User: How can a binder cover a surface that mixes greasy side chains, charges and exposed backbone? The target is insect mitochondrial glutaredoxin-2: MSSKKLDLVKKLIESDFVVIFSKTFCPHCNVTKNIFEDIDQNFTAIELDRRKDCEEIQKVLKRITGARTVPRVFVNGVFIGGASDVKELYENGDLLKYLNNYNRT

The starting nanobody, numbered sequentially rather than by an antibody scheme, is: QVQLQESGGGLVQAGGSLRLSCAASGNTYSTDTMGWYRQAPGKEREFVAAIRLFDRTNYADSVKGRFTISRDNAKNTVYLQMNSLKPEDTAVYYCASRLEFYWGQGTQVTVSS

Computed backbone of the complex, before any changes:
Amino acid sequence: MSSKKLDLVKKLIESDFVVIFSKTFCPHCNVTKNIFEDIDQNFTAIELDRRKDCEEIQKVLKRITGARTVPRVFVNGVFIGGASDVKELYENGDLLKYLNNYNRT
Amino acid sequence: QVQLQESGGGLVQAGGSLRLSCAASGNTYSTDTMGWYRQAPGKEREFVAAIRLFDRTNYADSVKGRFTISRDNAKNTVYLQMNSLKPEDTAVYYCASRLEFYWGQGTQVTVSS
């Protein structure tokens, strides 16, 4: 695993308040994006299937998060989970509660 | 500005148990994702376990059912309870904050057969 790709992934994680590592064709990724749209939260999606370094980035994501699956969701640089994690947090109100700690209005 | 200090490593027979601790200090938050990683001799560092927002957890397949990550936010401490240890679990174990953004010094775990 290249240290350059680890550094790149760290920069991408820090590039926005909400960063979603995603693939354009993934239904779980689209559900996740819709959740953030529903709560009026901007995000940056990194569409791995449109990148030449897709496999290298997924290897880094597997190393740092424990899975290479998409989506991988980061808020303020903190990994919060994949699609099911975000959905559960959204449905029980915890996602909005967590985001409101940042005065995001 | 995060300081991480692991403890609890040592030598144990196969089938035994150890509990690792990681004391965190500095600019830390209870919502930060904390994790354990390990590195065996001649191998790359690998993911072991993470504890995420609202104490949601996930594990590497090789340790599921045997290892448990937990934390005590009042003490800023993360734990790794390791049960049913195998020789393959021999490694230096690292505590990490915000995944691989901040690292501890590591603690050696050696599992004899």
């Amino acid at each position: 695993m290249s240290s350059k790709k680890l550094d790149l992934v760290k920069k991408l994680i820090e590039s926005d308040f909400v960063v979603i590592f995603s693939k354009t064709f993934c239904p779980h990724c689209n559900v996740t994006k819709n959740i953030f749209e529903d709560i009026d939260q901007n995000f940056t999606a990194i569409e791995l299937d449109r990148r030449k370094d897709c496999e290298e980035i997924q290897k880094v994501l597997k190393r740092i998060t424990g899975a290479r699956t998409v989506p991988r969701v980061f808020v303020n640089g903190v990994f919060i989970g994949g699609a099911s994690d975000v959905k559960e947090l959204y449905e029980n109100g915890d996602l909005l509660k967590y985001l409101n700690n940042y005065n995001r209005t | 500005q995060v300081q991480l200090q692991e403890s609890g490593g040592g030598l144990v027979q196969a089938g035994g148990s150890l509990r690792l601790s990681c004391a965190a200090s500095g600019n830390t938050y209870s919502t930060d994702t904390m994790g354990w990683y390990r590195q065996a001799p001649g191998k790359e560092r690998e993911f072991v376990a993470a504890i995420r927002l609202f104490d949601r957890t996930n594990y590497a397949d090789s340790v599921k059912g045997r290892f448990t990550i937990s934390r005590d936010n009042a003490k800023n401490t993360v734990y790794l309870q390791m049960n049913s240890l195998k020789p393959e679990d021999t490694a230096v174990y690292y505590c990490a904050s915000r995944l691989e953004f901040y690292w501890g010094q590591g603690t050696q775990v050696t599992v004899s057969s």

Expert: It must bury nonpolar groups without stranding polar ones. Every structure and outcome here comes from computation, not experiment.

User: Would you expect p.Asn58Phe to help this binder engage the target?

Expert: No, it should hinder engagement severely. In CDR2, Asn58 hydrogen-bonds to the backbone of target Thr65. A phenyl ring cannot, and the mutant has no reliable modelled pose.

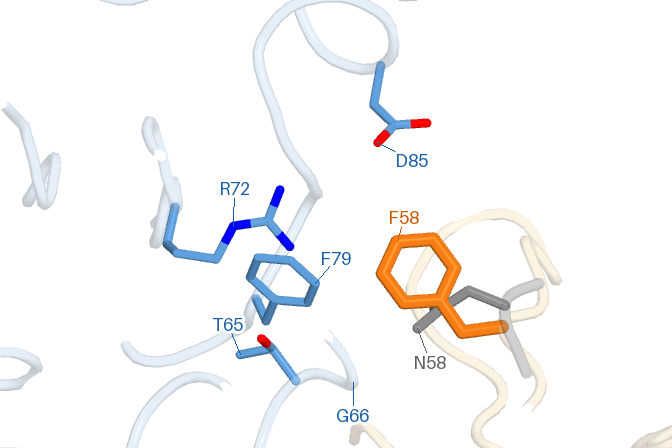
The p.Asn58Phe site near target Thr65 and Phe79, with the old side chain gray, the new orange and target residues blue. Here and below, any dashes link polar atoms that lie close in one sampled model; the description keeps to bonds found in a majority of the models.

User: Can you tell me whether p.Arg52Asn improves or worsens predicted binding?

Expert: It greatly worsens predicted binding. CDR2's Arg52 lies against target Phe79, hydrogen-bonds to the Ile80 backbone and forms a salt bridge with Asp85. Short, neutral asparagine probably cannot span these partners, and no convincing complex emerges.

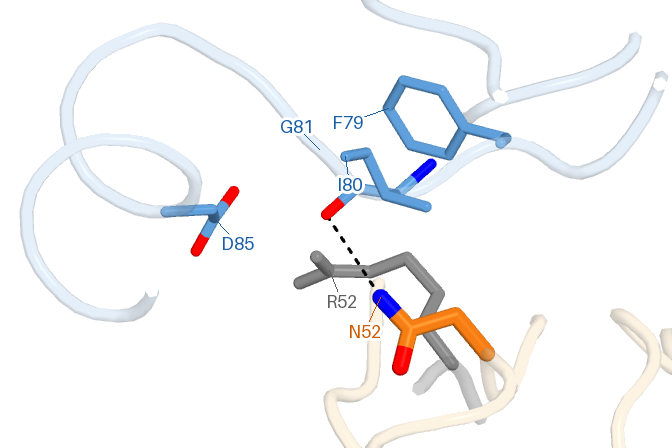
The p.Arg52Asn site beside target Phe79, Ile80 and Asp85.

User: Is the p.Arg56Gly mutant predicted to bind less well than the running best?

Expert: Yes, much weaker binding is predicted. Glycine removes a CDR2 salt bridge to target Glu88 and may loosen the loop. The binder's placement becomes uncertain.

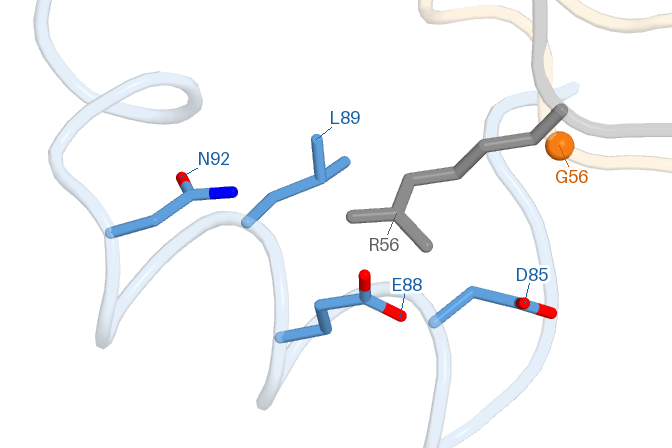
The p.Arg56Gly site beside target Asp85 and Glu88.

User: Would you expect p.Thr33Val to help?

Expert: No, it should hurt badly, leaving no dependable pose. CDR1's Thr33 hydrogen-bonds to the backbone of target Phe79. Valine is similarly shaped but lacks the hydroxyl, which suggests that bond matters.

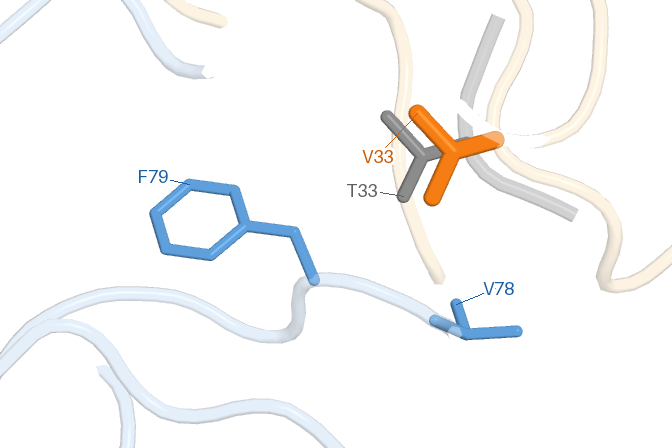
The p.Thr33Val site beside target Val78 and Phe79.

User: Does p.Leu53Ile improve or worsen modelled binding?

Expert: It improves predicted binding and becomes the running best. CDR2's Leu53 touches target Ile80 and Tyr98; isoleucine keeps both and adds Leu89. Binder Arg52 also gains packing against target Ile80, and binder Phe54 against Tyr98. Branching nearer the backbone may seat the loop better on this hydrophobic patch.

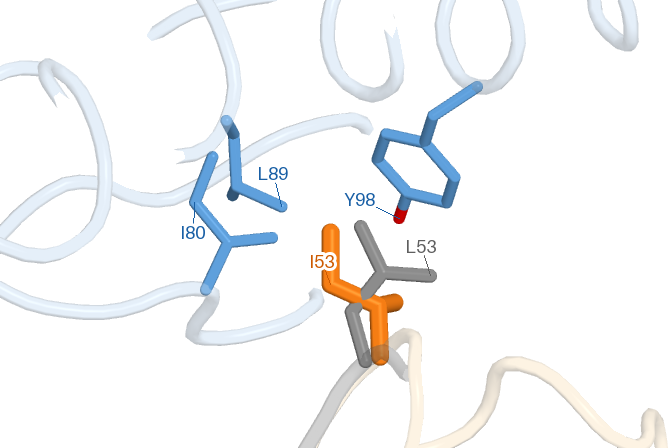
The p.Leu53Ile site beside target Ile80, Leu89 and Tyr98.

User: Is weaker binding expected from p.Glu100Asp?

Expert: No, better binding is expected, so it joins Ile53 in the running best. This CDR3 residue keeps its salt bridge to target Arg63, backbone hydrogen bond to Lys10 and contact with Ile64, while other packing shifts from Arg63 to Lys10. Binder Arg98 gains a salt bridge to target Glu14, plus packing and a backbone hydrogen bond at Gly77. The shorter acid perhaps lets CDR3 settle closer.

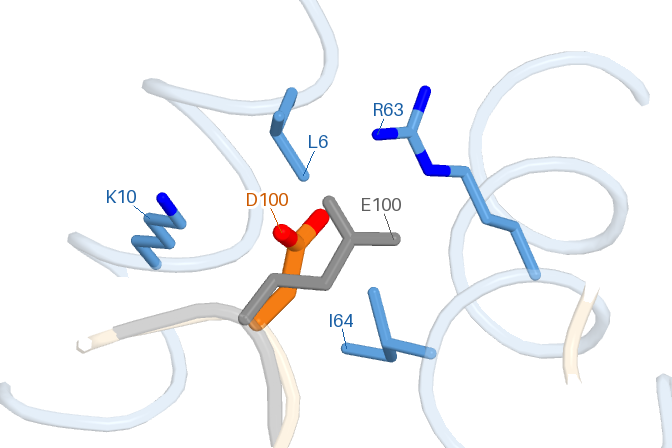
The p.Glu100Asp site beside target Lys10, Arg63 and Ile64.

User: Should p.Phe54Leu help engagement?

Expert: No, it should hinder it. CDR2's Phe54 covers target Leu89, Asp94 and Tyr98, whereas leucine reaches only Leu89, probably lacking the ring's breadth. Binder Arg56 also loses packing against target Glu88 and Leu89, and binder Arg98 its hydrogen bond to Gly77.

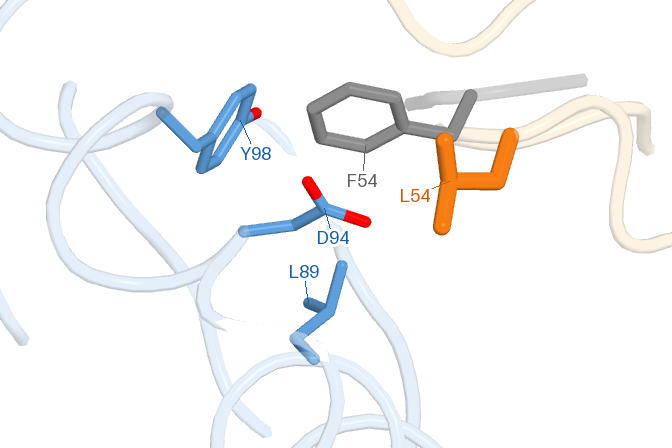
The p.Phe54Leu site beside target Leu89, Asp94 and Tyr98.

User: Is computed binding better or worse with p.Phe101Lys?

Expert: Far worse in the prediction, with no trustworthy pose. CDR3's Phe101 rests on target helix residues Lys10, Ile13 and Glu14. Lysine likely covers them poorly and brings positive charge near Lys10.

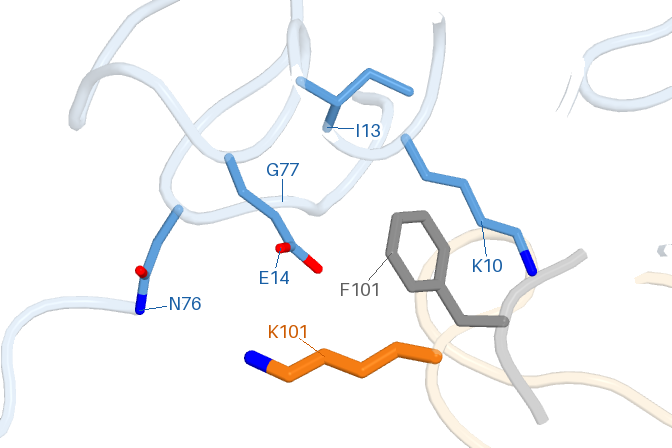
The p.Phe101Lys site beside target Lys10, Ile13 and Glu14.

User: Is the p.Ile53Arg mutant expected to bind less well?

Expert: Yes, far weaker binding is expected, and no clear pose forms. Arginine puts a long, charged group where isoleucine meets target Ile80, Leu89 and Tyr98, and burying it is presumably costly.

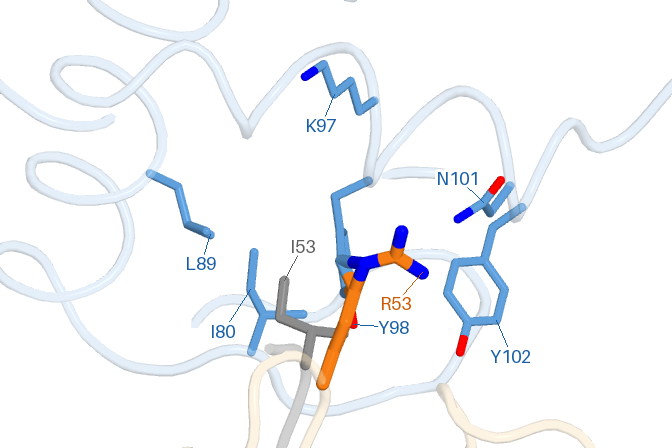
The p.Ile53Arg site beside target Ile80, Leu89 and Tyr98.

User: Would you expect p.Leu99Tyr to help?

Expert: No, it should be strongly detrimental. CDR3's Leu99 nestles among target Ile64, Thr65 and Phe79. Tyrosine may be too bulky or polar there, though the modelled complex is too uncertain to say which.

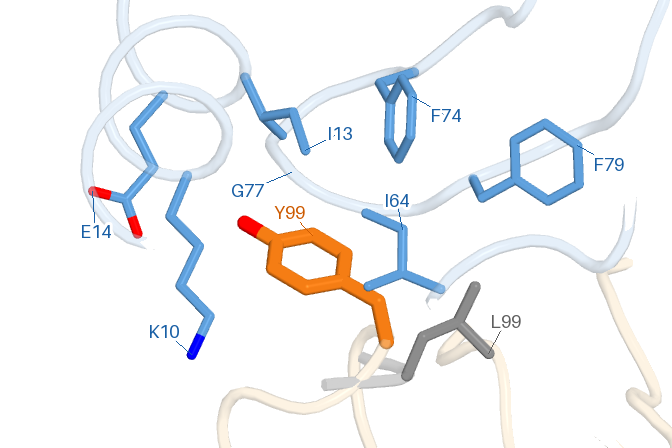
The p.Leu99Tyr site beside target Ile64 and Phe79.

User: Does p.Phe54Tyr improve or worsen predicted binding?

Expert: Neither; the prediction looks neutral, so Phe54 stays. Tyrosine keeps target Leu89 and Asp94 but loses Tyr98, while binder Arg52 picks up target Gly81. Beside the leucine result, this suggests that a ring reaching Asp94 matters more than touching Tyr98.

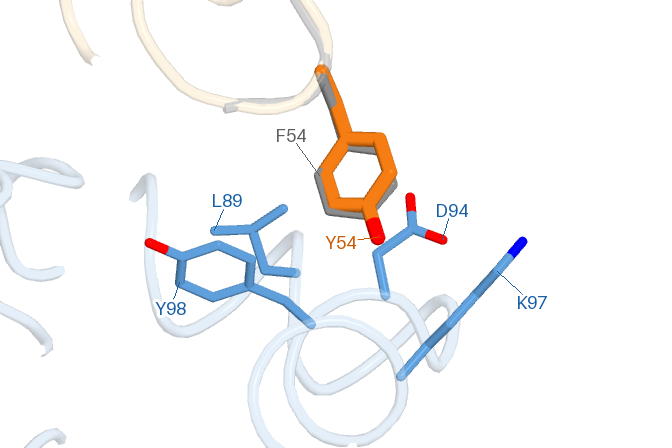
The p.Phe54Tyr site beside target Leu89, Asp94 and Tyr98.

User: Would one anticipate p.Arg52Ile to fall behind the running best?

Expert: Yes, much weaker binding is predicted, without a credible pose. Isoleucine might suit target Phe79 and Ile80, but its side chain can neither hydrogen-bond nor pair with Asp85. Like asparagine, it seems to lack the necessary reach and charge.

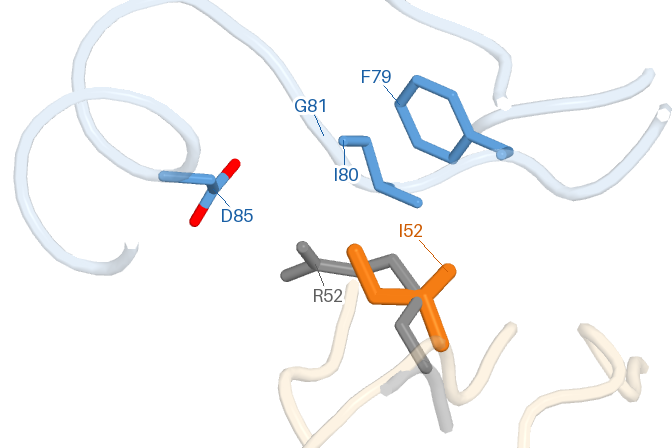
The p.Arg52Ile site beside target Phe79, Ile80 and Asp85.

User: Should p.Asn58Ile help engagement?

Expert: No, it should hinder it greatly, and the binder cannot be placed with confidence. Though smaller than phenylalanine, isoleucine likewise offers the backbone of target Thr65 no polar partner.

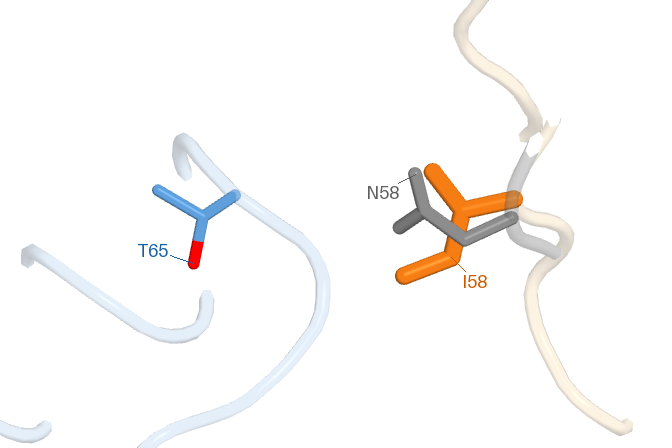
The p.Asn58Ile site beside target Thr65.

User: Can you tell me whether p.Asn58Leu improves or worsens modelled binding?

Expert: It sharply worsens predicted binding. Leucine touches target Phe79 but gives up the Thr65 hydrogen bond. Binder Arg56 loses packing against target Glu88, and binder Arg98 its bond to Gly77. Nonpolar contact apparently cannot replace asparagine's amide.

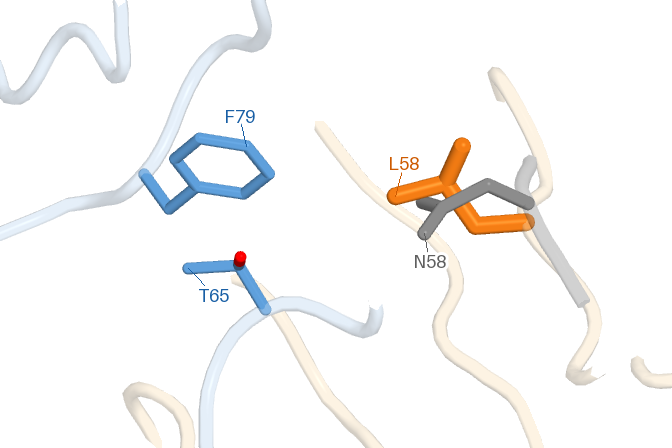
The p.Asn58Leu site beside target Thr65 and Phe79.

User: Is weaker binding predicted for p.Thr33Glu?

Expert: Yes, far weaker binding is predicted, with no settled pose. Glutamate is longer, charged and, like valine, has no hydroxyl to donate to the backbone of target Phe79. Polarity alone seems insufficient.

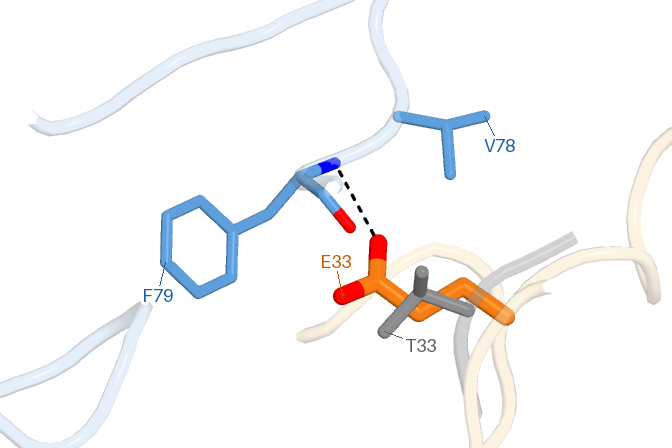
The p.Thr33Glu site beside target Val78 and Phe79.

User: Would you expect p.Asp100Ile to help?

Expert: No, it should hinder engagement. Isoleucine keeps packing against target Lys10 and Ile64 and adds Leu6, but loses the Arg63 salt bridge and Lys10 hydrogen bond. Binder Arg98 lets go of target Glu14 and Gly77. Binder Glu44 now pairs with target Arg63, and binder Arg52 touches Gly81, but these gains apparently fall short.

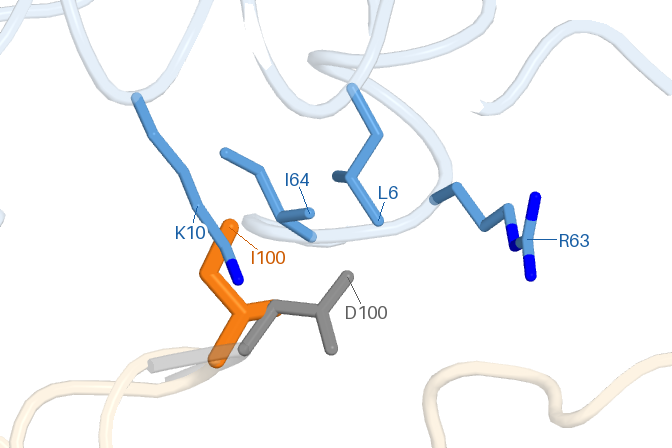
The p.Asp100Ile site beside target Leu6, Lys10, Arg63 and Ile64.

User: Is computed binding better or worse with p.Ile53Asn?

Expert: It is predicted to be much worse. Asparagine retains target Tyr98 but loses Ile80 and Leu89. Its amide is probably a poor match for those hydrocarbon side chains.

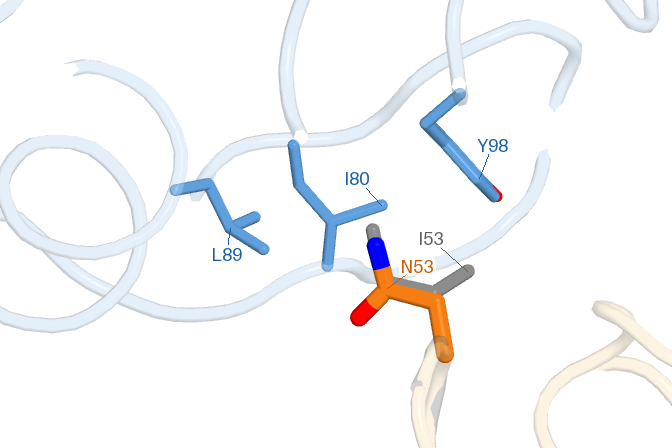
The p.Ile53Asn site beside target Ile80, Leu89 and Tyr98.

User: Is the p.Ile53Val mutant expected to bind less well?

Expert: No, comparable binding is expected, and Ile53 stays. Valine keeps target Ile80 and Tyr98 but misses Leu89, while binder Arg52 gains target Gly81. Isoleucine's advantage over leucine may therefore owe more to the branching it shares with valine than to reaching Leu89.

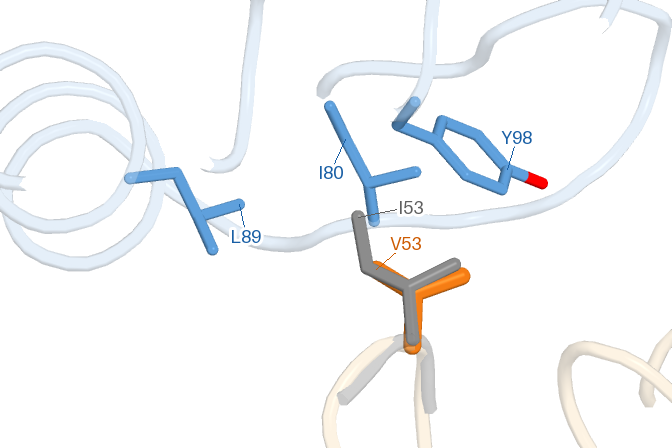
The p.Ile53Val site beside target Ile80, Leu89 and Tyr98.

User: Which design is best overall?

Expert: The one carrying p.Leu53Ile+p.Glu100Asp, predicted to bind far better than the start, with a confidently modelled interface: QVQLQESGGGLVQAGGSLRLSCAASGNTYSTDTMGWYRQAPGKEREFVAAIRIFDRTNYADSVKGRFTISRDNAKNTVYLQMNSLKPEDTAVYYCASRLDFYWGQGTQVTVSS

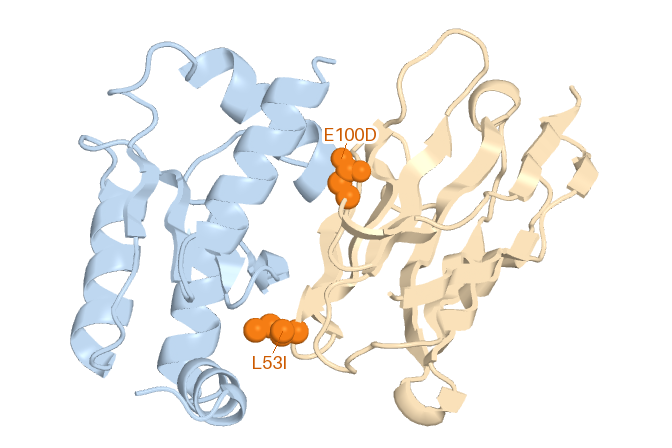
The final complex, with the target pale blue, the binder pale orange and the Ile53 and Asp100 side chains as orange spheres.

User: What does this target want from a binder?

Expert: The predictions favor small hydrogen-bonding side chains, binder Thr33 and Asn58, against the backbone of target Phe79 and Thr65. They favor binder Arg52 and Arg56 facing target Asp85 and Glu88, and a short acid at binder position 100 facing target Arg63, with binder Arg98 reaching target Glu14.

For packing, they favor isoleucine or valine at binder position 53 against target Ile80 and Tyr98, with phenylalanine or tyrosine at 54 over target Leu89 and Asp94. Binder Leu99 suits the space by target Ile64 and Phe79, and binder Phe101 the helix around target Ile13.

They argue against replacing the polar anchors with hydrophobic groups, removing the arginines at 52 or 56, putting charge at 33, 53 or 101, placing an amide at 53, or enlarging Leu99 to tyrosine.